The target was a bacterial SnoaL-like domain-containing protein.

Target sequence: MTDKLSDEQLAQLFAKQEITERLAAYCRAMDRIDLDLARSVFHPDAVLDYGAMFTGSTDEFAEFIGAVHPAFEGHVHHLGSIGINVHGDEAGSEAYVISRLRSRMDDGTFSDFVSYGRYVDEWQRRQGIWRISRRHYLHVLDETRPITAPAFPAGGSRDRNDPVYGALERPGKQNS

Starting minibinder sequence: PEYEKELDELLEKAESADPEQALDLKQELFDIFMKYAKSPEDKQEIKKYIQELIRRARRRGNPPFLAFGLF

Predicted starting complex, target first:
């Protein structure tokens, strides 16, 4: 009986997995303009600090996303390196993100704003659920790229009709 | 409506903004939205105007508004 994980080690692994899944859900929410999903990533009393770009509450952030993101042709938030440190019901994390924001131009071409940033987050587990209590977004670098002709139309949708929702949810969870 | 005037003035600021000023413009946009967004109906009207403002800013070139979805 070697290498059996302690209850503490198991709690550490489950916390890290849940936090990672929550970060992915955040990106999905941003890409699909899913404001309820975005809210669910954060505690209601969370502080979201994007520096000079935005500082506010979870609800204020969701409203702002809903006001701004529909003006773009599309978004992709791609998570990179993730580090997580868990201590009891609190955790800290750093996640690198590449954000690609596509805008349609008057001549029918597109302009992509590509940004490299970091999500530096504080988490709390409340009532069995890990959510962000403080988000600190740090911009690192960016570029703008002209796109003359995409080869394929985008698949899926930027709303809850996207097939990901069916793929992630079970039938019993959807009925209501 | 007063929010349209304030948002139009913000667009004019964006046309001459350097990178540091551009960071503040997102917060200003949000502050204007929250100042006037009192009911669900107001929120929808103002959101539509904001989205059109961003599209217009793109048509005028590559102003800081191209980065407004950076979250």
């Amino acid at each position: 009986m070697t290498d059996k994980l302690s209850d503490e080690q198991l709690a550490q692994l489950f916390a890290k997995q849940e936090i990672t899944e929550r970060l992915a859900a955040y990106c999905r929410a941003m890409d699909r303009i899913d404001l309820d999903l975005a809210r669910s990533v954060f505690h209601p009393d969370a502080v979201l600090d994007y520096g000079a770009m935005f500082t506010g509450s979870t609800d204020e952030f969701a409203e702002f996303i809903g006001a701004v993101h529909p003006a773009f042709e599309g978004h992709v938030h791609h998570l990179g390196s993730i580090g997580i440190n868990v201590h009891g019901d609190e955790a800290g994390s750093e996640a690198y993100v590449i954000s690609r924001l596509r805008s349609r131009m008057d001549d029918g071409t597109f302009s992509d704003f590509v940004s490299y940033g970091r999500y530096v987050d504080e988490w709390q587990r409340r009532q069995g659920i890990w959510r962000i209590s403080r988000r600190h977004y740090l911009h690192v670098l960016d570029e703008t790229r002209p796109i003359t002709a995409p080869a394929f139309p985008a698949g899926g949708s930027r709303d809850r009709n996207d097939p990901v929702y069916g793929a992630l949810e079970r039938p019993g969870k959807q009925n209501s | 409506p007063e929010y349209e005037k304030e948002l139009d003035e913000l667009l004019e600021k964006a046309e001459s903004a350097d990178p540091e000023q551009a960071l503040d413009l997102k917060q200003e946009l949000f502050d204007i939205f929250m100042k006037y967004a009192k009911s669900p109906e107001d929120k929808q009207e103002i959101k539509k105007y904001i989205q059109e403002l961003i599209r217009r800013a793109r048509r005028r070139g590559n102003p800081p508004f191209l980065a407004f979805g950076l979250f």

All structures and binding outcomes below are predictions from modeled interfaces, and none was measured.

The first variant carried L70F, in binder helix 4, where leucine packed against target M53, F113, S115 and Y137. Against the parent sequence, it tied on predicted affinity and was not retained. The phenylalanine kept target F113 and reached L101 but lost the other partners, apparently trading one patch of packing for another.

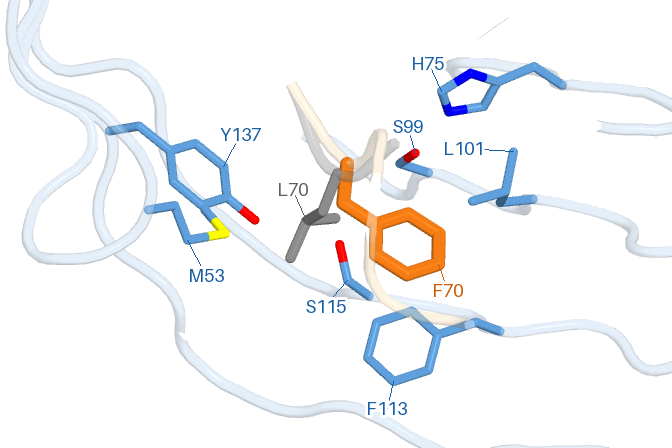
Binder L70F near target M53, L101, F113, S115 and Y137, with the old side chain gray, the new one orange and target residues blue. Only one of the repeated predictions is pictured each time, with dashes for its possible hydrogen bonds; only those that persist from model to model count as bonds in the text.

F30Y and I54V were introduced together. Binder F30, in helix 2, packed against target F54, E60 and F64, while binder I54, in helix 3, lay against target V68 and A71. The variant was predicted to lose affinity and was discarded. No reliable bound structure emerged. A buried hydroxyl or a shortened side chain could each have disturbed hydrophobic packing, but their effects could not be separated.

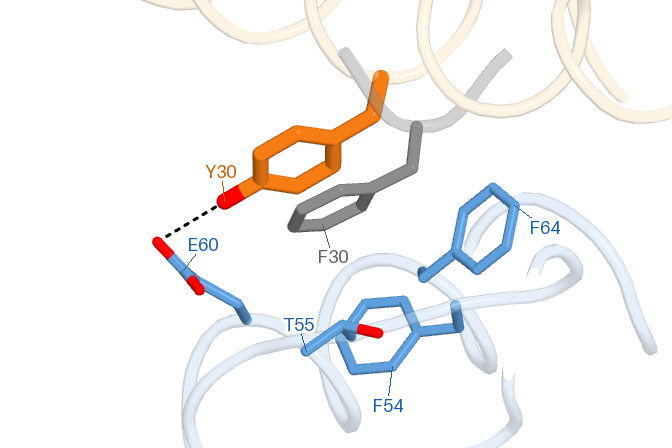
Binder F30Y with target F54, T55, E60 and F64.

F68I replaced a helix 4 ring that only grazed target V68 and F72. It left predicted binding essentially as it was, and the parent sequence stood. The isoleucine still brushed target V68, suggesting that another hydrophobic residue could fill this lightly engaged position.

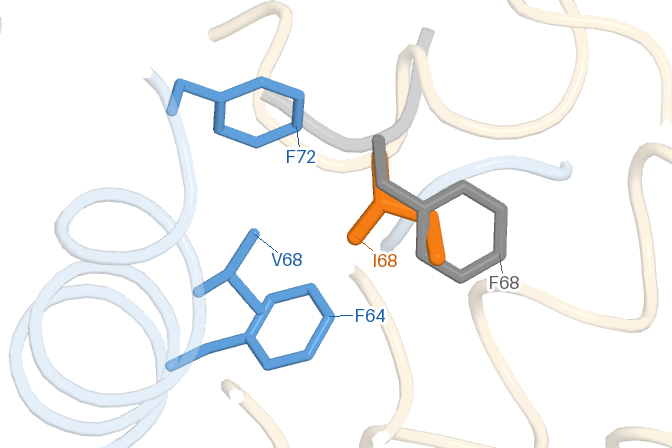
Binder F68I with target F64, V68 and F72.

L53V and R59Q were paired in helix 3. Binder L53 had no persistent target contact, whereas R59 packed against target D106 and formed a salt bridge with it. The variant won on predicted affinity and became the parent sequence. Binder V53 also lacked a steady contact, but Q59 packed against target M105 and D106 and hydrogen-bonded to the D106 backbone. A neutral amide may suit this loop edge better than a charge, although an indirect effect of L53V could not be excluded.

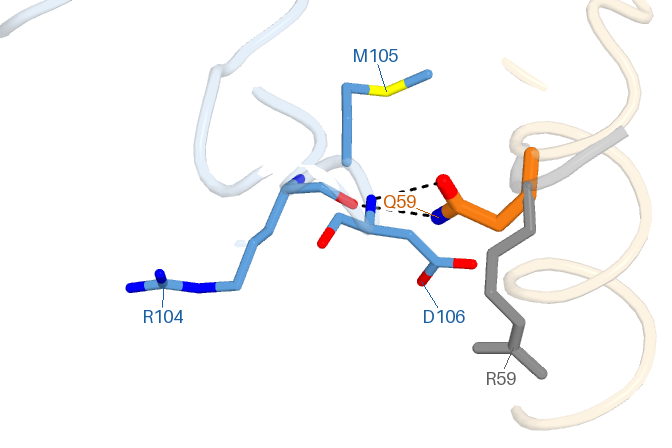
Binder R59Q with target R104, M105 and D106.

The next variant combined L29Q and F68E. Binder L29, in helix 2, packed against target F64, and binder F68 lightly touched target V68 and F72. It was predicted to lose a great deal of affinity and was discarded. The model could not place it on the target with confidence. Both mutations put polar groups beside a nonpolar surface, where shedding water is costly, and either could have been responsible.

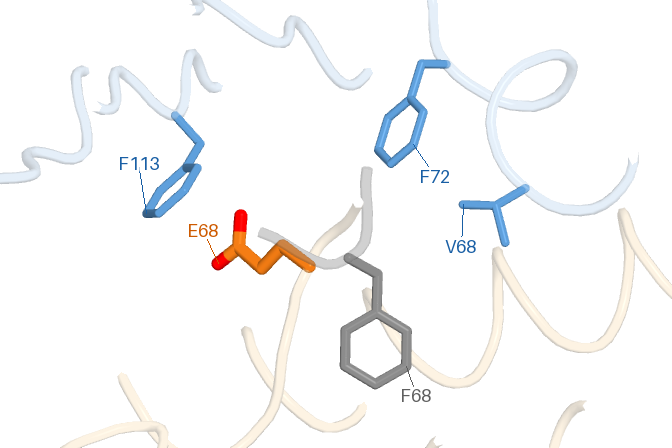
Binder F68E with target V68, F72 and F113.

R58T was then combined with L70F. Binder R58, in helix 3, hydrogen-bonded to the backbone of target A71 and packed against S103, while binder L70 contacted target M53, S115 and Y137. The pair left predicted binding about the same and was not kept. The threonine only skimmed target S103 and M105, the phenylalanine added target F113, and binder I54 reached target F72. These gains may have been offset by lost contacts, including that of binder I50 with target A67.

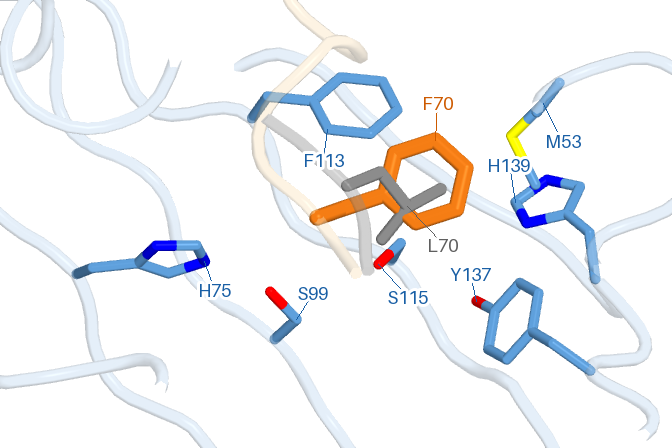
Binder L70F with target M53, F113, S115, Y137 and H139.

F33Y added a hydroxyl to a helix 2 ring that packed against target E63 and A67. Against the parent sequence, this variant lost on predicted affinity and was dropped. The tyrosine kept both contacts and hydrogen-bonded to target E63, while binder F71 lost a backbone hydrogen bond to target Y50. The new bond may not have repaid the cost of removing water from the hydroxyl and carboxylate.

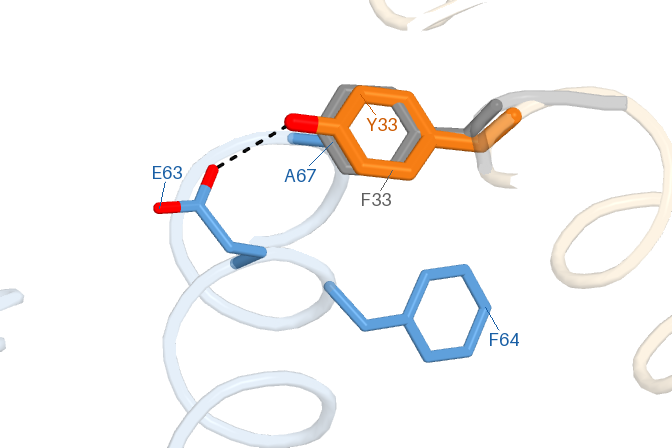
Binder F33Y with target E63, F64 and A67.

R58S removed the arginine that bonded to the backbone of target A71 and rested on S103. The variant was predicted to gain affinity and became the parent sequence. The serine scarcely touched target S103 and M105, but binder I54 gained packing on target F72, and binder F71 on target H69. A small residue may have let the neighbors settle more closely. Threonine had also brought binder I54 to target F72 without a net gain, though alongside L70F.

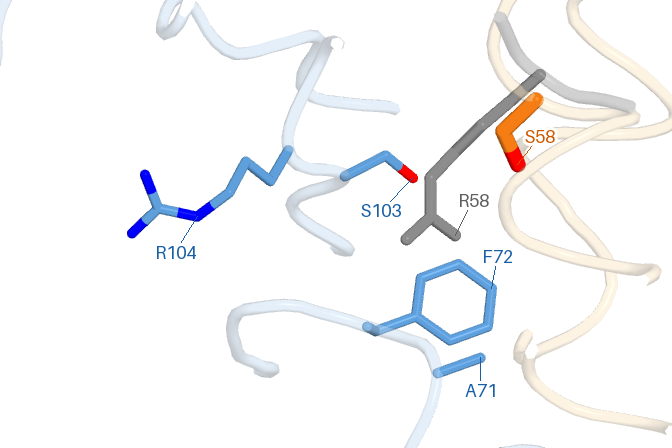
Binder R58S with target A71, F72, S103 and R104.

F30L and K47R were tested together. Binder F30 packed against target F54, E60 and F64, and binder K47, in helix 3, against target G66 and A67. The pair weakened predicted binding and was discarded. The arginine added a salt bridge to target E63, but the leucine retained only target F64. Binder L23 and L29 also lost their respective contacts with target M53 and F64. Loosened helix 2 packing was a plausible cause, though this variant did not isolate it.

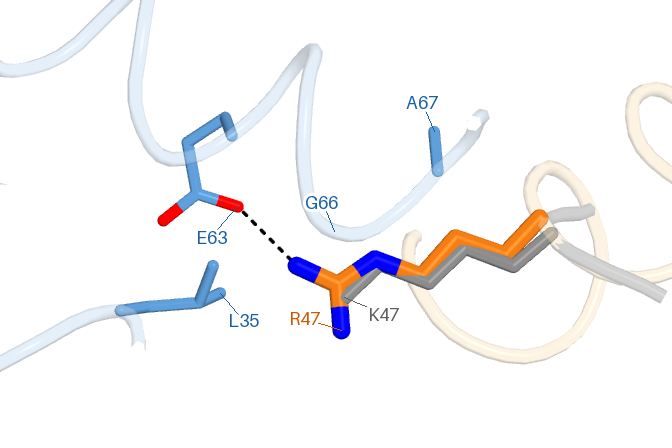
Binder K47R with target L35, E63, G66 and A67.

Another variant paired K26V with L66K. Binder K26, in helix 2, packed against target M53, while binder L66, in helix 4, made only glancing contacts with target F72, L101, S103, S111, F113 and T144. It beat the parent sequence on predicted affinity and replaced it. The valine packed against both target M53 and F64, and the lysine lay against target F113 and hydrogen-bonded to T144. Binder F68 also settled onto target F64 and V68. Added hydrophobic packing and the new polar contact could both have contributed.

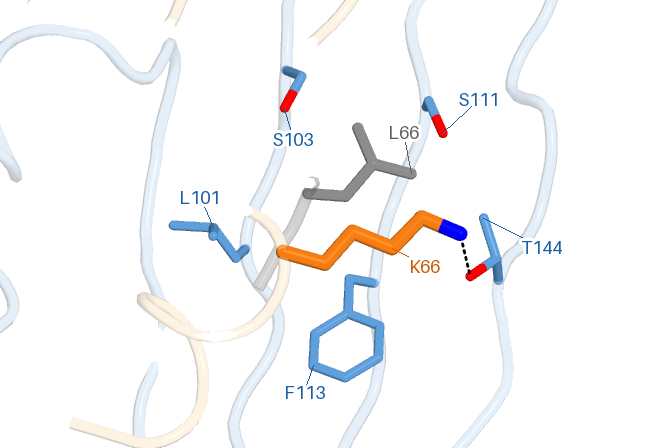
Binder L66K with target L101, S103, S111, F113 and T144.

Q27L replaced a helix 2 glutamine that packed against target M53. The variant was predicted to lose affinity and was not retained. Although the leucine touched target A52 as well as M53, binder V26 and L29 lost target F64, and binder F30 lost target E60. The local gain appeared to come at the expense of how the helix as a whole was seated.

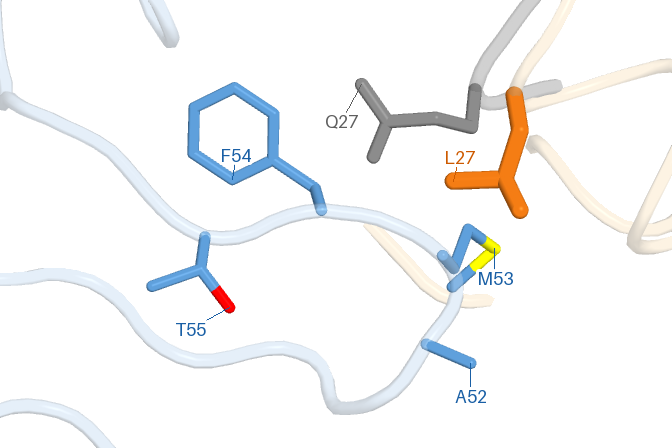
Binder Q27L with target A52, M53, F54 and T55.

K47R was next examined alone, at a lysine that now packed only against target A67. It left predicted binding effectively unchanged, and lysine was kept. The arginine added packing on target G66 and a salt bridge to E63, an ion pair that probably gained little in competition with water. This pointed to F30L as the likelier cause of the earlier loss, although the parent sequence had since changed.

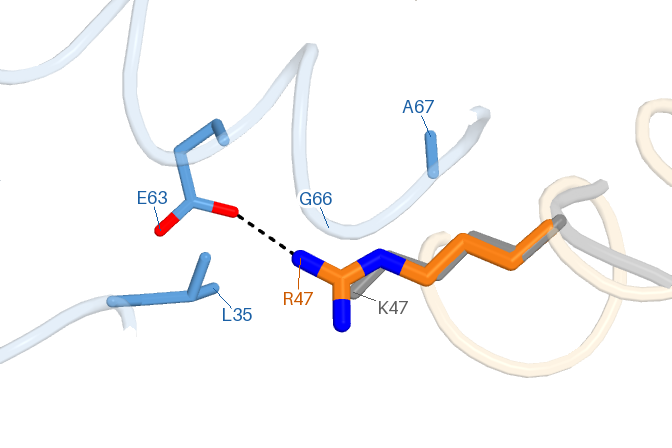
Binder K47R with target L35, E63, G66 and A67.

F71M altered the binder's C-terminal residue, which packed against target Y50, M53, F54, F61, F64, I65 and H69 and made a backbone hydrogen bond to H77. Against the parent sequence, the variant lost on predicted affinity and was discarded. The methionine kept most of the pocket contacts but lost target M53 and H69, and its backbone bonded to target Y26 instead. Several helix 2 contacts also disappeared. A flexible chain probably filled this aromatic pocket less well than a rigid ring.

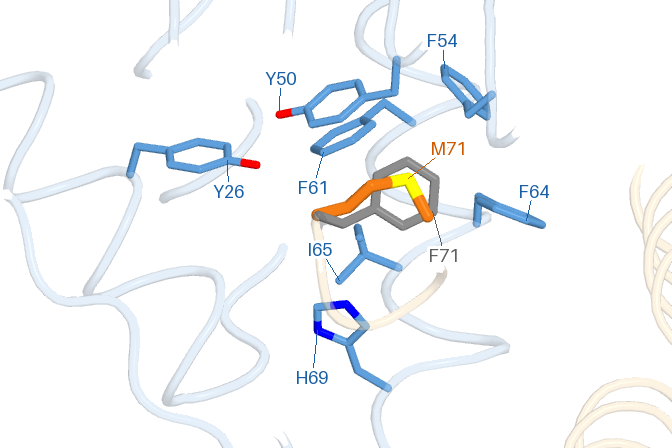
Binder F71M with target Y26, Y50, F54, F61, F64, I65 and H69.

Q51L replaced a helix 3 glutamine that hydrogen-bonded to the backbone of target A67 and packed against P70 and A71. The variant was predicted to keep the affinity of the parent sequence and was not adopted. The leucine preserved the packing without the hydrogen bond, suggesting that the bond was dispensable or that nonpolar contact compensated for it.

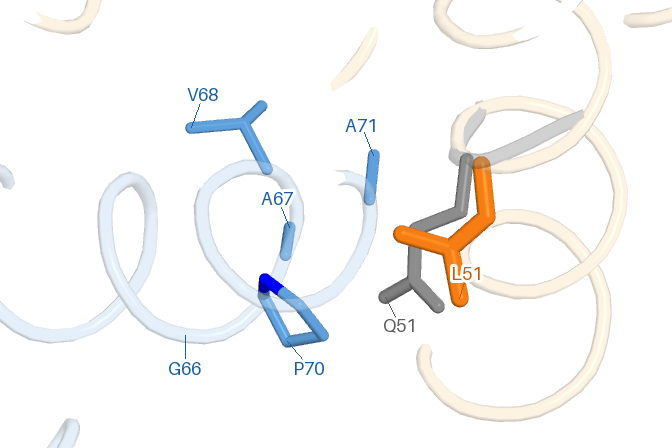
Binder Q51L with target G66, A67, V68, P70 and A71.

G69M added a side chain to a helix 4 glycine whose backbone hydrogen-bonded to target S99. It weakened predicted binding, and glycine was retained. The methionine packed against target F72 and L101, but the backbone bond was lost, as was the contact of binder F68 with target F72. The small size or backbone freedom of glycine may have been needed to seat the binder's C-terminal end.

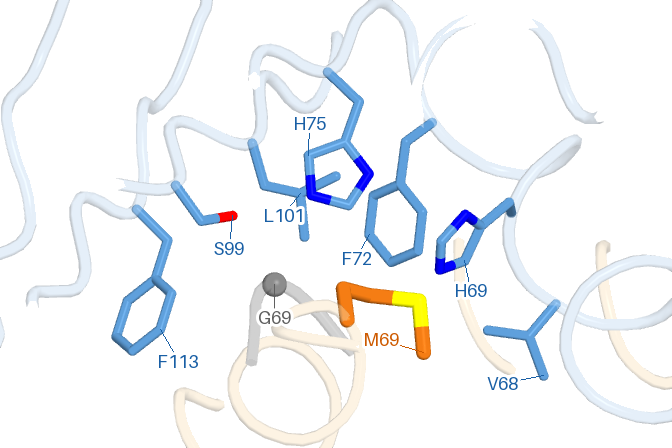
Binder G69M with target V68, H69, F72, H75, S99, L101 and F113.

L70F was then made in the current parent sequence, where the leucine packed against target M53, F113, Y137 and H139. The variant won on predicted affinity and became the new parent sequence. The ring kept all these partners and added target S115, while binder A67 gained target M53. Because L70F had tied earlier, both alone and with R58T, its benefit probably depended on intervening mutations that let the larger ring extend the existing packing.

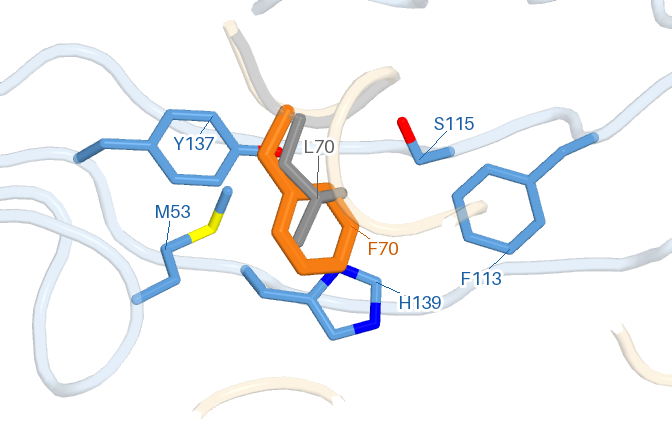
Binder L70F with target M53, F113, S115, Y137 and H139.

Q27R replaced the glutamine that now both packed against target M53 and shared a backbone-to-backbone hydrogen bond with it. The variant was predicted to keep about the same affinity and was not carried forward. The arginine retained the packing and hydrogen-bonded to the backbone of target T55 instead. Taken with Q27L, this suggested that the position preferred a long side chain with a polar tip.

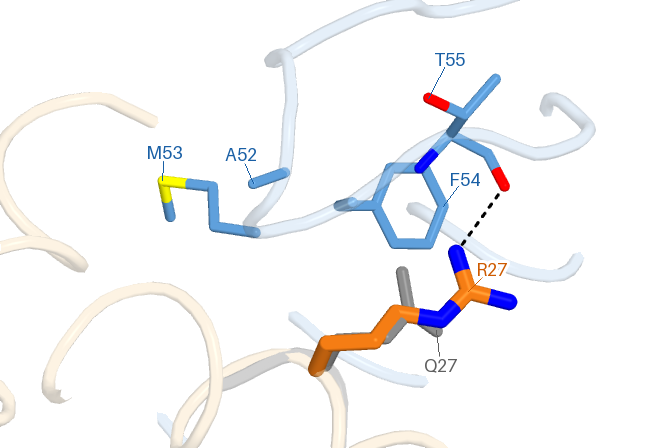
Binder Q27R with target A52, M53, F54 and T55.

K66P was combined with F71Y. Binder K66 packed against target F113 and T144 and hydrogen-bonded to T144, while binder F71 occupied the pocket lined by target Y50, F54, F61 and F64. The pair sharply weakened predicted binding and was discarded. The proline made only faint contact with target F72, L101 and S103. The tyrosine hydrogen-bonded to the backbone of target M53 and gained backbone bonds to target Y26 and Y119, but no longer packed against F54 or H69. Proline may have distorted helix 4, or the hydroxyl may have shifted the ring, and neither mutation was tested alone.

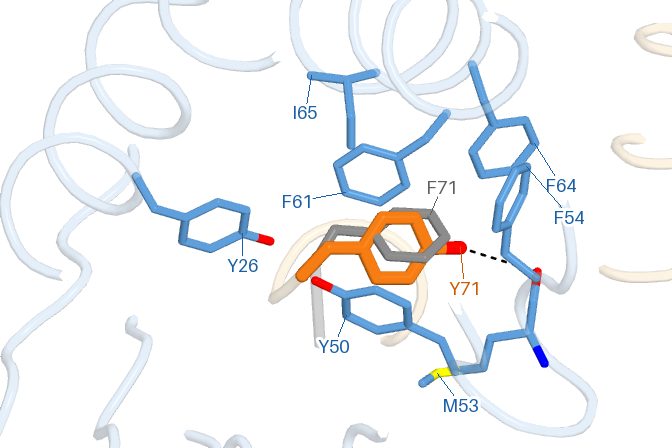
Binder F71Y with target Y26, Y50, M53, F54, F61, F64 and I65.

The best design carried K26V, L53V, R58S, R59Q, L66K and L70F. It had a confidently modeled interface and was predicted to bind far more strongly than the starting minibinder.

Final sequence: PEYEKELDELLEKAESADPEQALDLVQELFDIFMKYAKSPEDKQEIKKYIQEVIRRASQRGNPPFKAFGFF

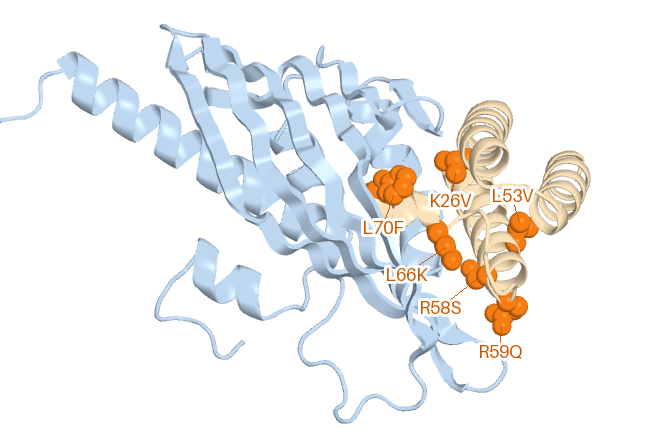
The whole final complex, with the target pale blue, the binder pale orange and side chains that differ from the start as orange spheres.

Overall, the predictions favored a hydrophobic interface anchored by the binder's C-terminal end. They preferred binder F71 in the pocket formed by target Y50, F54, F61, F64 and I65, glycine at binder position 69 and, in the later sequence context, binder F70 against target F113, Y137 and H139. Binder position 68 accepted phenylalanine or, in the starting context, isoleucine. In helix 2, binder V26, L29, F30 and F33 supplied nonpolar packing along target M53, F54, F64 and A67, while binder I54 in helix 3 covered target V68, A71 and F72.

Around this core, the predictions favored a long polar side chain at binder position 27 and a small serine at 58. Binder Q59 near target D106 and binder K66 near target T144 were also favored, although each arrived with a second mutation. Arginine at binder position 47 and leucine at 51 were tolerated without benefit. The predictions argued against tyrosine at binder position 33, leucine at 27 and methionine at 69 or 71. On the less direct evidence of paired mutations, they also argued against shrinking binder F30 or I54, placing polar groups at 29, 30, 68 or 71, and putting proline at 66. A new hydrogen bond or salt bridge did not by itself ensure higher predicted affinity.